The target is a haloacid dehalogenase from Bacillaceae.

Target sequence: MAPISYVWFDLGYTLVHLNREKMYQTYIEDHGFYRSLYEIEKAFHITDKYFMRKYPGVLGKTKNHYLPWYYGTLNYHLNLSFDLVHQMNSLSEYKHTQKGWTCFSFTREVLQELKSASINIGLISNWDETARDVLEKNRIIDYFDTIVISSEVGVNKPNAEIFEIGLKNANVNAEECLYVGDNYYDDVIGSKKVNMKAALINPYGGLGINEITHPLIIESIKEIPSIVTNKEGLKQ

Starting binder sequence: MSEEFLAKLNLAQAKAFNILQNPPDSTSEEALEKLKEKLKKEFEEIVKDNGDDDDDEEYDELLKQMLSFVDFFFKLLKKRRKKK

Backbone model:
């Protein structure tokens, strides 16, 4: 097995996340309902997995395509029922309280550790024109040796072409690459089309992905430095 | 696609989901199937009316996704009713 010299990341819920669970919790509490943050996080996770499986690519589109059905499904998993016309209007009023996409507490440390181990870092993301702004605002853009964004190149994961663009731009062979993402269909199936190895992020074990088998499922990117440099990996 | 069309579509989706998530307990399975088909036809009308001057593949894909959402949640609703 060739050693890994290049790690490719998805962006959303791999390197950065939203504060959507806390926003939702605030909304339901304002309406007299109480669910723990953990329950809400699991419900968002399950809902995401349903949409990833049933509607490949939909979560990367504008929210007007799916949002009532997303929140209706989310409410269902929490055993809640709301008038969705009112809920959607109310949630838009909560949006200005969000911080936007922010790094996980471990994101910068992991990226720095990989660079210190002389591992190249790439990004392949299904994202609109805001992707580079997200990277800049989070002060992580300079870690990336190669950046491929679907809105810039006109093709989306899981199409083999977006991964081929990444490999060509990085001038690297696929067998030297590990792709890391949270979407089995876009990330794992997609990267396999070009013979990359893949790690699937699922912070809840097998929750929401019982129907798939994949040999490398991890809780977060925190595990990546050890995987690519062995357990005794080089730290500087 | 205009912002007016997308707003109209979003509202229609929210109303459709409201109907599906809480039908009267006495509603027969036959009536539920008719409800499903009625909602699908309403979405077809909304997309067709708005796409008369702009017939592209984007509208067709959008409609396909919306009809799939109706089918998906209808199945979810039926499972919940059987458990009662």
């Amino acid at each position: 097995m060739a050693p890994i010299s290049y790690v490719w990341f998805d962006l959303g819920y791999t390197l950065v996340h939203l504060n959507r669970e806390k926003m939702y919790q605030t909304y339901i509490e304002d309406h007299g309902f109480y669910r723990s943050l953990y329950e809400i996080e699991k419900a968002f996770h399950i809902t995401d997995k349903y949409f990833m499986r049933k509607y490949p690519g939909v979560l990367g589109k504008t929210k007007n395509h799916y949002l009532p059905w997303y929140y209706g499904t989310l409410n269902y998993h929490l055993n809640l029922s709301f008038d969705l016309v009112h809920q959607m209007n109310s949630l838009s009023e909560y949006k200005h309280t969000q911080k936007g996409w922010t790094c996980f507490s471990f994101t910068r440390e992991v990226l720095q550790e990989l660079k210190s181990a002389s591992i190249n870092i790439g990004l392949i993301s299904n994202w609109d024109e805001t992707a580079r702004d997200v990277l800049e605002k989070n002060r992580i853009i300079d870690y990336f040796d190669t950046i491929v964004i679907s809105s810039e190149v006109g093709v989306n994961k899981p199409n083999a072409e977006i991964f081929e663009i990444g490999l060509k731009n990085a001038n690297v062979n696929a067998e030297e690459c590990l792709y890391v993402g949270d979407n089995y269909y876009d990330d794992v199936i997609g990267s396999k089309k070009v013979n990359m190895k893949a790690a699937l992020i699922n912070p809840y074990g097998g929750l929401g992905i019982n129907e798939i088998t994949h040999p490398l499922i991890i809780e977060s990117i925190k595990e990546i430095p050890s995987i690519v440099t062995n357990k005794e990996g080089l730290k500087q | 696609m205009s912002e007016e069309f997308l707003a109209k579509l979003n509202l229609a989706q929210a109303k459709a989901f409201n109907i599906l998530q809480n039908p009267p307990d006495s509603t027969s399975e036959e009536a539920l199937e008719k409800l499903k088909e009625k909602l699908k036809k309403e979405f077809e009308e909304i997309v067709k009316d708005n796409g008369d001057d702009d017939d592209d593949e984007e509208y067709d894909e959008l409609l396909k996704q919306m009809l799939s959402f109706v089918d998906f949640f209808f199945k979810l609703l039926k499972k919940r009713r059987k458990k009662k």

Every structure and binding outcome here comes from computation, and none has been measured.

What does L6K do in the binder's first helix?

Result: Predicted binding is reduced. Leu6 rests against the target's Asn64, whereas the lysine mutant cannot be placed on the target with confidence. A flexible, charged side chain may suit this spot poorly, but the contacts cannot confirm it.

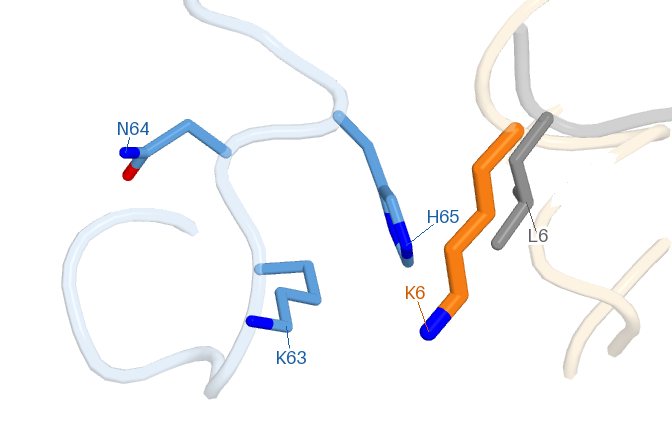
L6K near target Lys63, Asn64 and His65, with the old side chain gray, the new one orange and target residues blue. These views use one predicted model apiece and draw its polar contacts as dashes; the description keeps to bonds found in a majority of the models.

How does A16S, further along that helix, compare with the baseline?

Result: Predicted binding is essentially unchanged. Ala16 lies against the target's Trp69, while serine only grazes it. That small contact seems to contribute little, and the baseline keeps alanine.

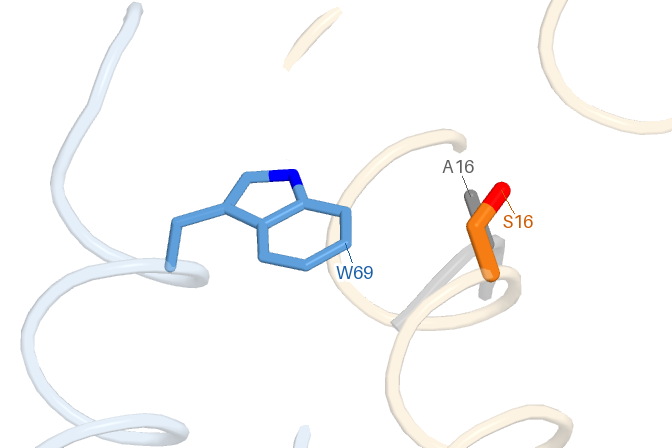
A16S beside target Trp69.

What happens with F69L, in the binder's third helix?

Result: This mutant is predicted to bind worse. The binder's Phe69 nestles among the target's Phe51, Tyr55 and Trp69. Leucine keeps Tyr55 and Trp69 but loses Phe51, suggesting that this aromatic cluster needs the reach of a ring.

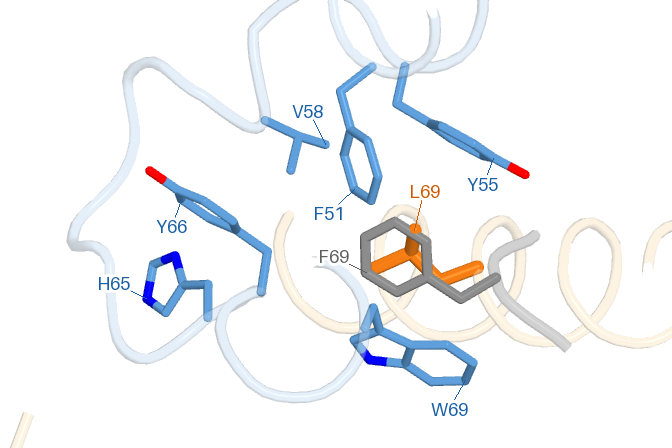
F69L among target Phe51, Tyr55 and Trp69.

How does A14I fare in the first helix?

Result: Predicted affinity is lower. Ala14 fits against the target's Pro68, Leu84 and Val85, and isoleucine also reaches Met88. However, the binder's Leu6, Asn10 and Leu11 lose their contacts with target Asn64, Pro68 and Val85, respectively. The added bulk probably pushes the helix away.

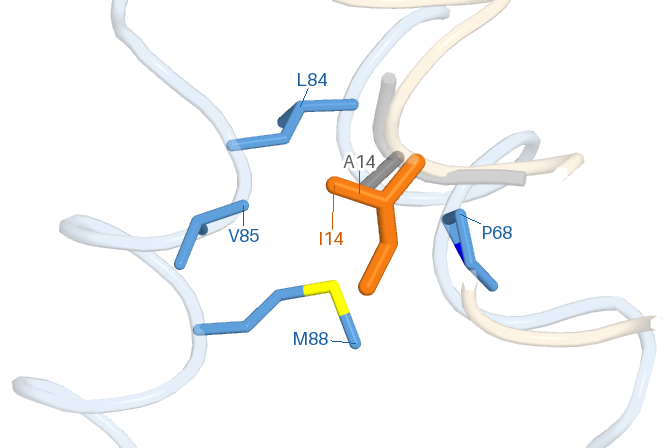
A14I with target Pro68, Leu84, Val85 and Met88.

What comes of M66Q, in the third helix?

Result: The predicted gain is large. Met66 has no consistent contact with the target, whereas glutamine hydrogen-bonds to the target's Trp69 and the backbone of its His65. The binder's Gln13 gives up its own bond to Trp69. An amide can both donate and accept hydrogen bonds, which likely lets it use polar groups that methionine leaves alone. M66Q enters the baseline.

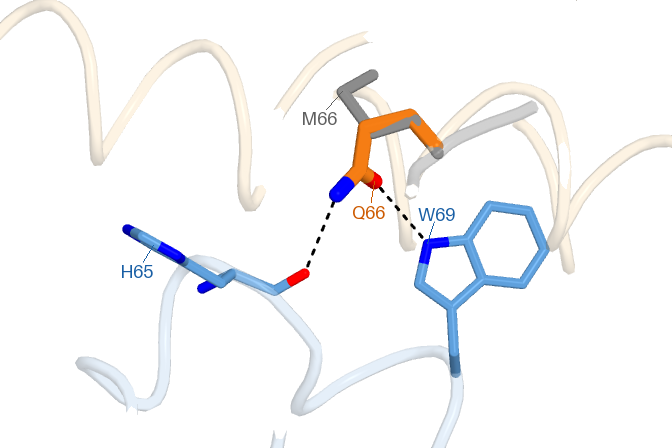
M66Q with target His65 and Trp69.

What about S68K, in the same helix?

Result: Predicted affinity stays about level. The binder's Ser68 only brushes the target's Tyr55, and lysine finds no lasting partner. The position appears peripheral, and serine stays.

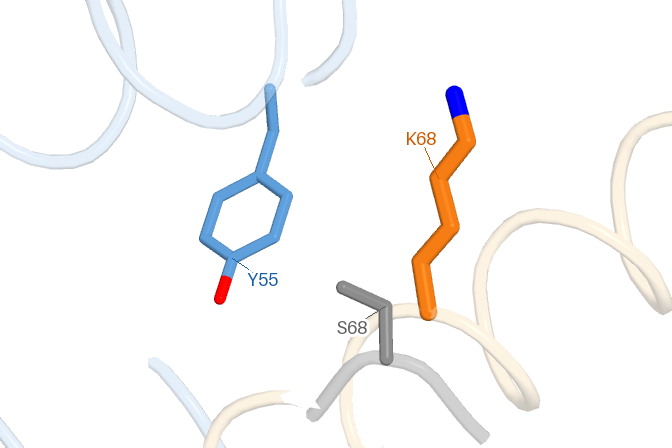
S68K near target Tyr55.

Back in the first helix, what does L6F do?

Result: It is predicted to impair binding. Phenylalanine keeps leucine's contact with target Asn64 and adds His65. The binder's Asn10 gains a hydrogen bond to the Asn64 backbone, but its Gln13 loses one there, and its Leu20 leaves target Trp69. The ring may shift the helix. With lysine also unfavorable, leucine's moderate, nonpolar shape seems the better fit.

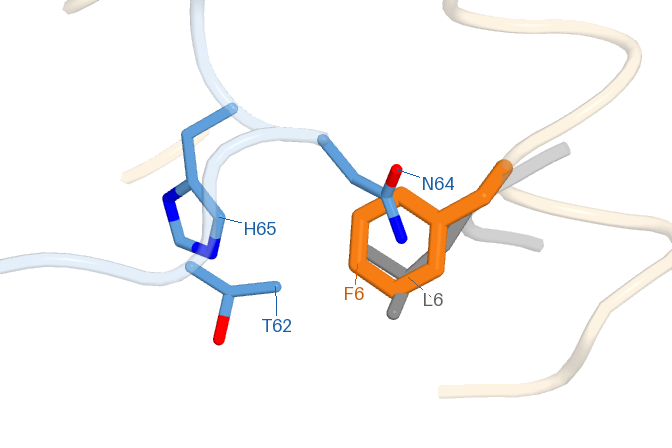
L6F with target Thr62, Asn64 and His65.

Near the end of the third helix, how does R80Y compare?

Result: There is no clear change in predicted binding. Arg80 makes only glancing contact with the target's Tyr76, and tyrosine makes none that persists. Little seems to depend on this position, so arginine remains.

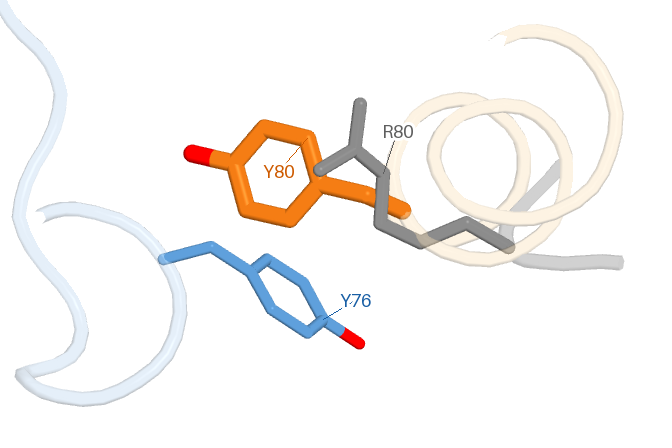
R80Y near target Tyr76.

What is the effect of E61D, earlier in that helix?

Result: Predicted binding is about the same. The binder's Glu61 just reaches the target's Lys61, and the shorter aspartate has no stable contact. The binder's Gln21 also loses a hydrogen bond to target Ser81, at no evident cost. The mutation is not kept.

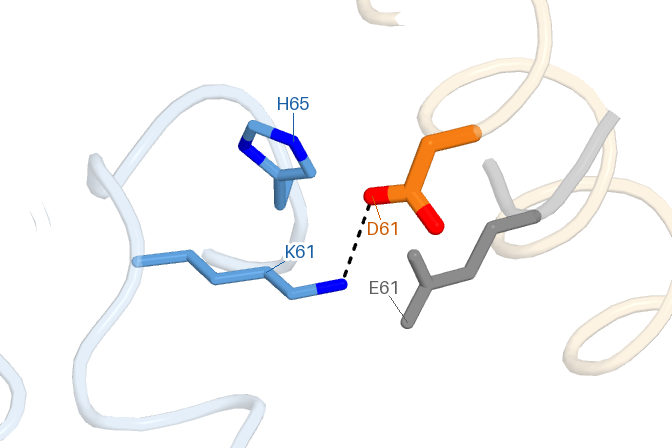
E61D near target Lys61 and His65.

How does the first helix respond to A14M?

Result: This is a predicted loss. Like isoleucine, methionine keeps the target's Pro68, Leu84 and Val85 and adds Met88. No other contact is lost this time, so the contacts do not explain the drop, though both mutants suggest a space best suited to alanine.

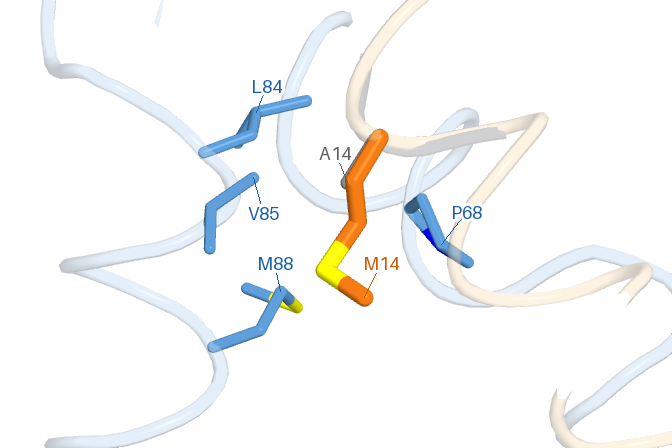
A14M with target Pro68, Leu84, Val85 and Met88.

What happens with Q21K, late in the first helix?

Result: Predicted affinity is much lower. Gln21 hydrogen-bonds to the target's Ser81 and the backbone of its Phe82, and lysine keeps only the backbone bond. New contacts between binder Asn10 and target Asn64 do not compensate. The E61D mutant lost the Ser81 bond without penalty, so lysine's charge or shape may also suit this target loop poorly.

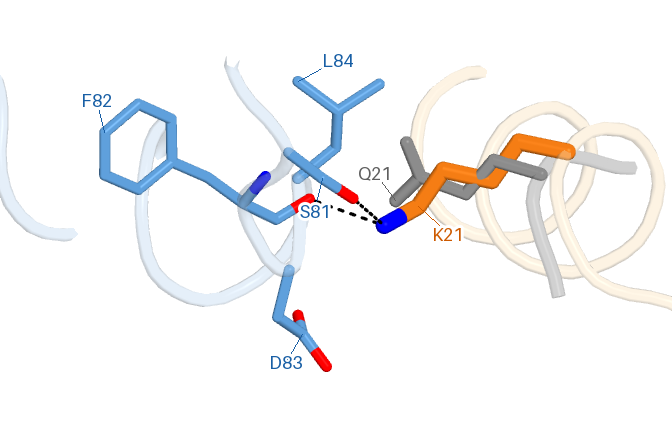
Q21K beside target Ser81, Phe82 and Asp83.

And what of A14D, in the same helix?

Result: Predicted binding is sharply reduced, and no reliable bound arrangement emerges. Aspartate would put a charge where alanine meets the target's nonpolar Pro68, Leu84 and Val85, close to its acidic Asp83. That probably adds a cost of burying charge to the cost of extra size.

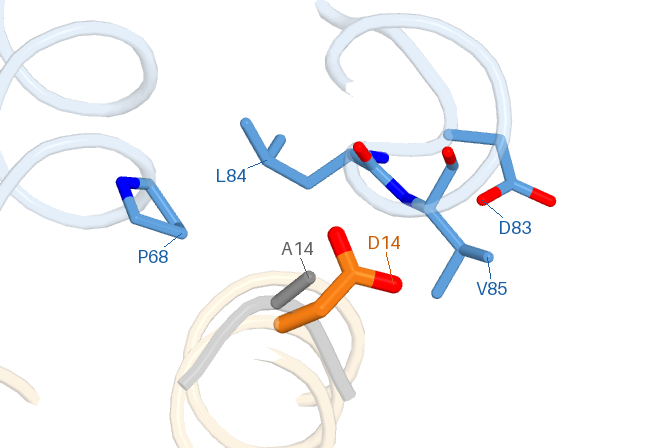
A14D laid onto the earlier design's pose, with target Pro68, Asp83, Leu84 and Val85.

What does M1E do in the loop at the binder's N-terminus?

Result: Predicted binding is effectively unchanged. Met1 skims the target's His65, and glutamate hydrogen-bonds to it. Binder Leu9, Asn10 and Phe72 also pick up contacts with target His65, Asn64 and Lys54, respectively. More contacts need not mean higher predicted affinity, and a bond from a mobile terminus may be worth little. Methionine stays.

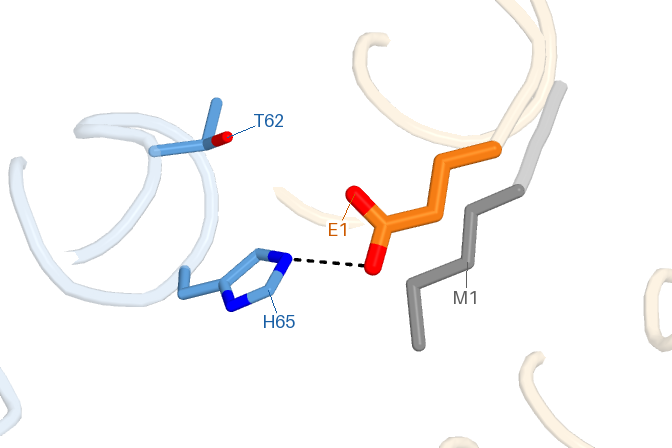
M1E near target Thr62 and His65.

In the third helix, how does Q66L fare?

Result: The mutant is predicted to bind far worse. Leucine cannot make glutamine's hydrogen bonds to the target's His65 backbone and Trp69, and it scarcely meets Trp69. The binder's Gln13 regains its Trp69 bond, evidently no substitute. Both methionine and leucine trail glutamine, which points to polar bonding as this position's role.

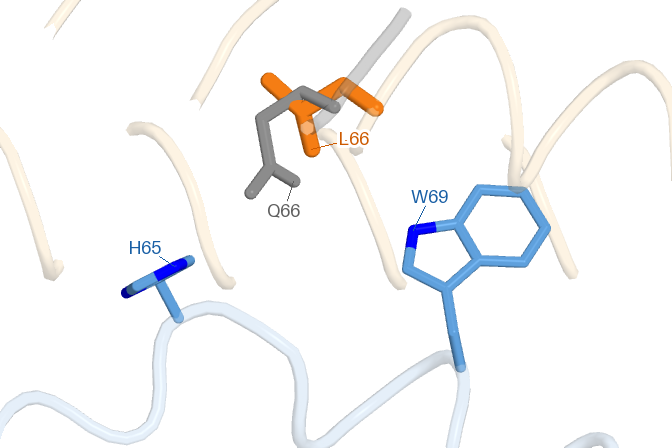
Q66L with target His65 and Trp69.

What follows from Q13H, in the middle of the first helix?

Result: The predicted loss is large. Histidine still lies against the target's Pro68 and Trp69, but lacks glutamine's hydrogen bonds to the backbone of Asn64 and His65. Neighboring contacts rearrange: binder Ala16 and Leu20 leave Trp69, Leu6 moves from Asn64 to His65, and Asn10 bonds to the Asn64 backbone. A rigid ring probably cannot reach the backbone as the flexible amide does.

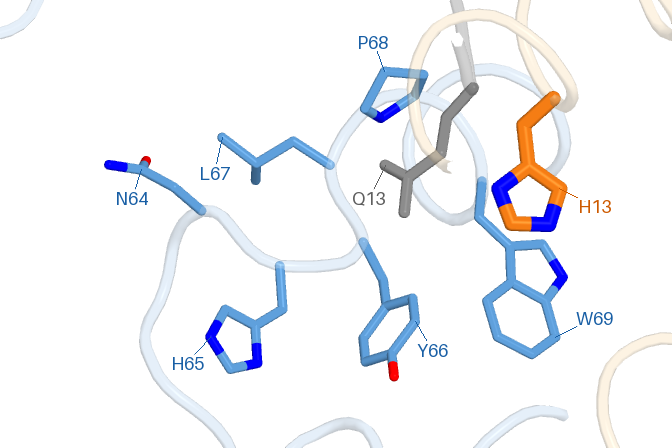
Q13H with target Asn64, His65, Pro68 and Trp69.

How does F72D, in the third helix, compare with the baseline?

Result: This mutation is predicted to improve binding. Phe72 leans on the target's Tyr50. Aspartate instead sits against Lys54 and Tyr55, forming a salt bridge with the lysine and a hydrogen bond with the tyrosine. Meanwhile, the binder's Gln13 trades its bond to the His65 backbone for one to Trp69. Well-matched polar partners seem to outweigh the lost aromatic contact, and F72D joins the baseline.

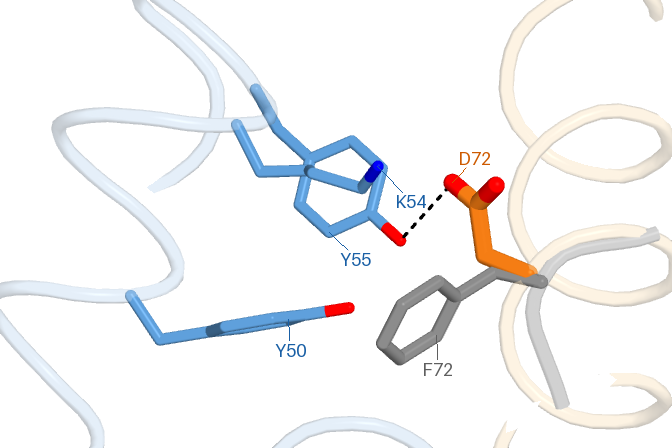
F72D with target Tyr50, Lys54 and Tyr55.

What does F43Y do in the binder's second helix?

Result: Predicted binding is reduced. Phe43 touches the target's Trp69, but tyrosine holds no regular target contact, and the binder's Phe73 loses target Thr73. The added hydroxyl may be hard to accommodate in these largely nonpolar surroundings.

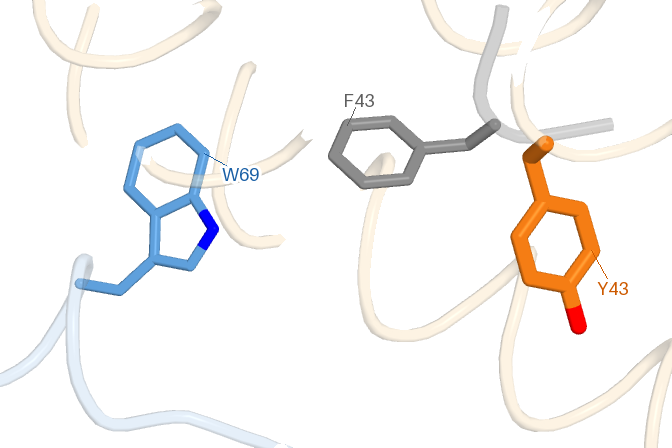
F43Y near target Trp69.

What comes of F17L, in the first helix?

Result: Predicted affinity is much the same. Leucine retains phenylalanine's contacts with the target's Trp69, Gly72 and Leu84, and adds Pro68. Among other shifts, binder Asn22 gains a hydrogen bond to target Ser81, while binder Gln13 loses its bond to Trp69. A sizeable nonpolar side chain appears sufficient, and the baseline keeps phenylalanine.

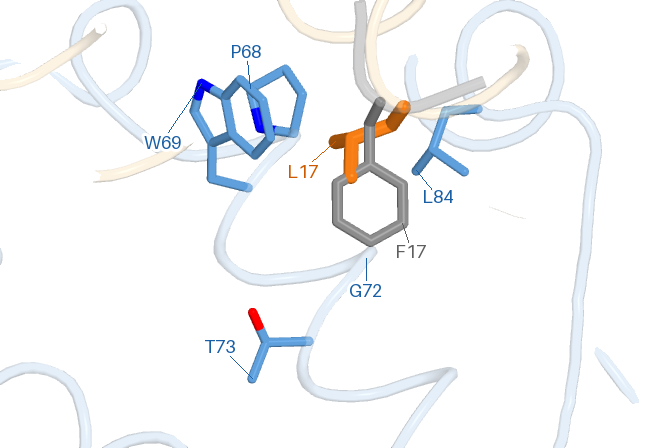
F17L among target Pro68, Trp69, Gly72 and Leu84.

The best design overall carries M66Q and F72D. It is predicted to bind far better than the starting binder, and its interface is modelled with confidence.

Final binder sequence: MSEEFLAKLNLAQAKAFNILQNPPDSTSEEALEKLKEKLKKEFEEIVKDNGDDDDDEEYDELLKQQLSFVDDFFKLLKKRRKKK

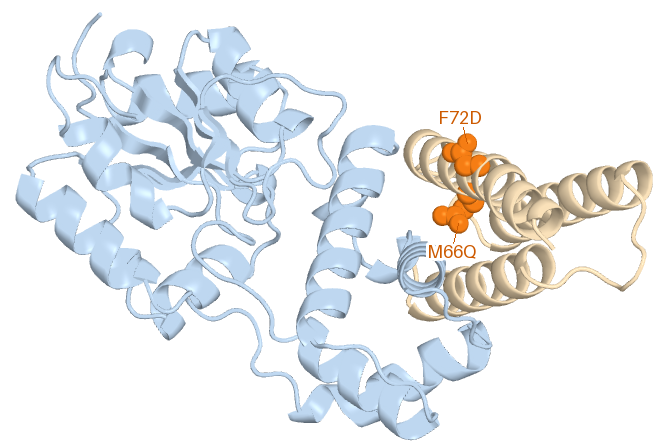
The final complex, with the target pale blue, the binder pale orange and the side chains that differ from the start as orange spheres.

What, then, does this target want from a binder? The predictions favor nonpolar cover around its Trp69. On the binder, that means phenylalanine at 69, which also reaches target Phe51 and Tyr55, phenylalanine rather than tyrosine at 43, and either phenylalanine or leucine at 17. They also favor leucine at binder position 6 and a small alanine at 14, against target Pro68, Leu84 and Val85.

Around these, the predictions reward polar side chains with specific partners. Binder Gln13 and Gln66 bond to the target's backbone at Asn64 and His65, respectively, and to Trp69. Binder Gln21 engages the loop at Ser81 and Phe82, and binder Asp72 pairs with Lys54 and Tyr55.

Binder positions 1, 16, 61, 68 and 80 tolerate the substitutions tried, without predicted benefit. The changes to avoid, by these predictions, are bulk or negative charge at 14, lysine or phenylalanine at 6, leucine at 69, histidine at 13, lysine at 21 and a nonpolar side chain at 66.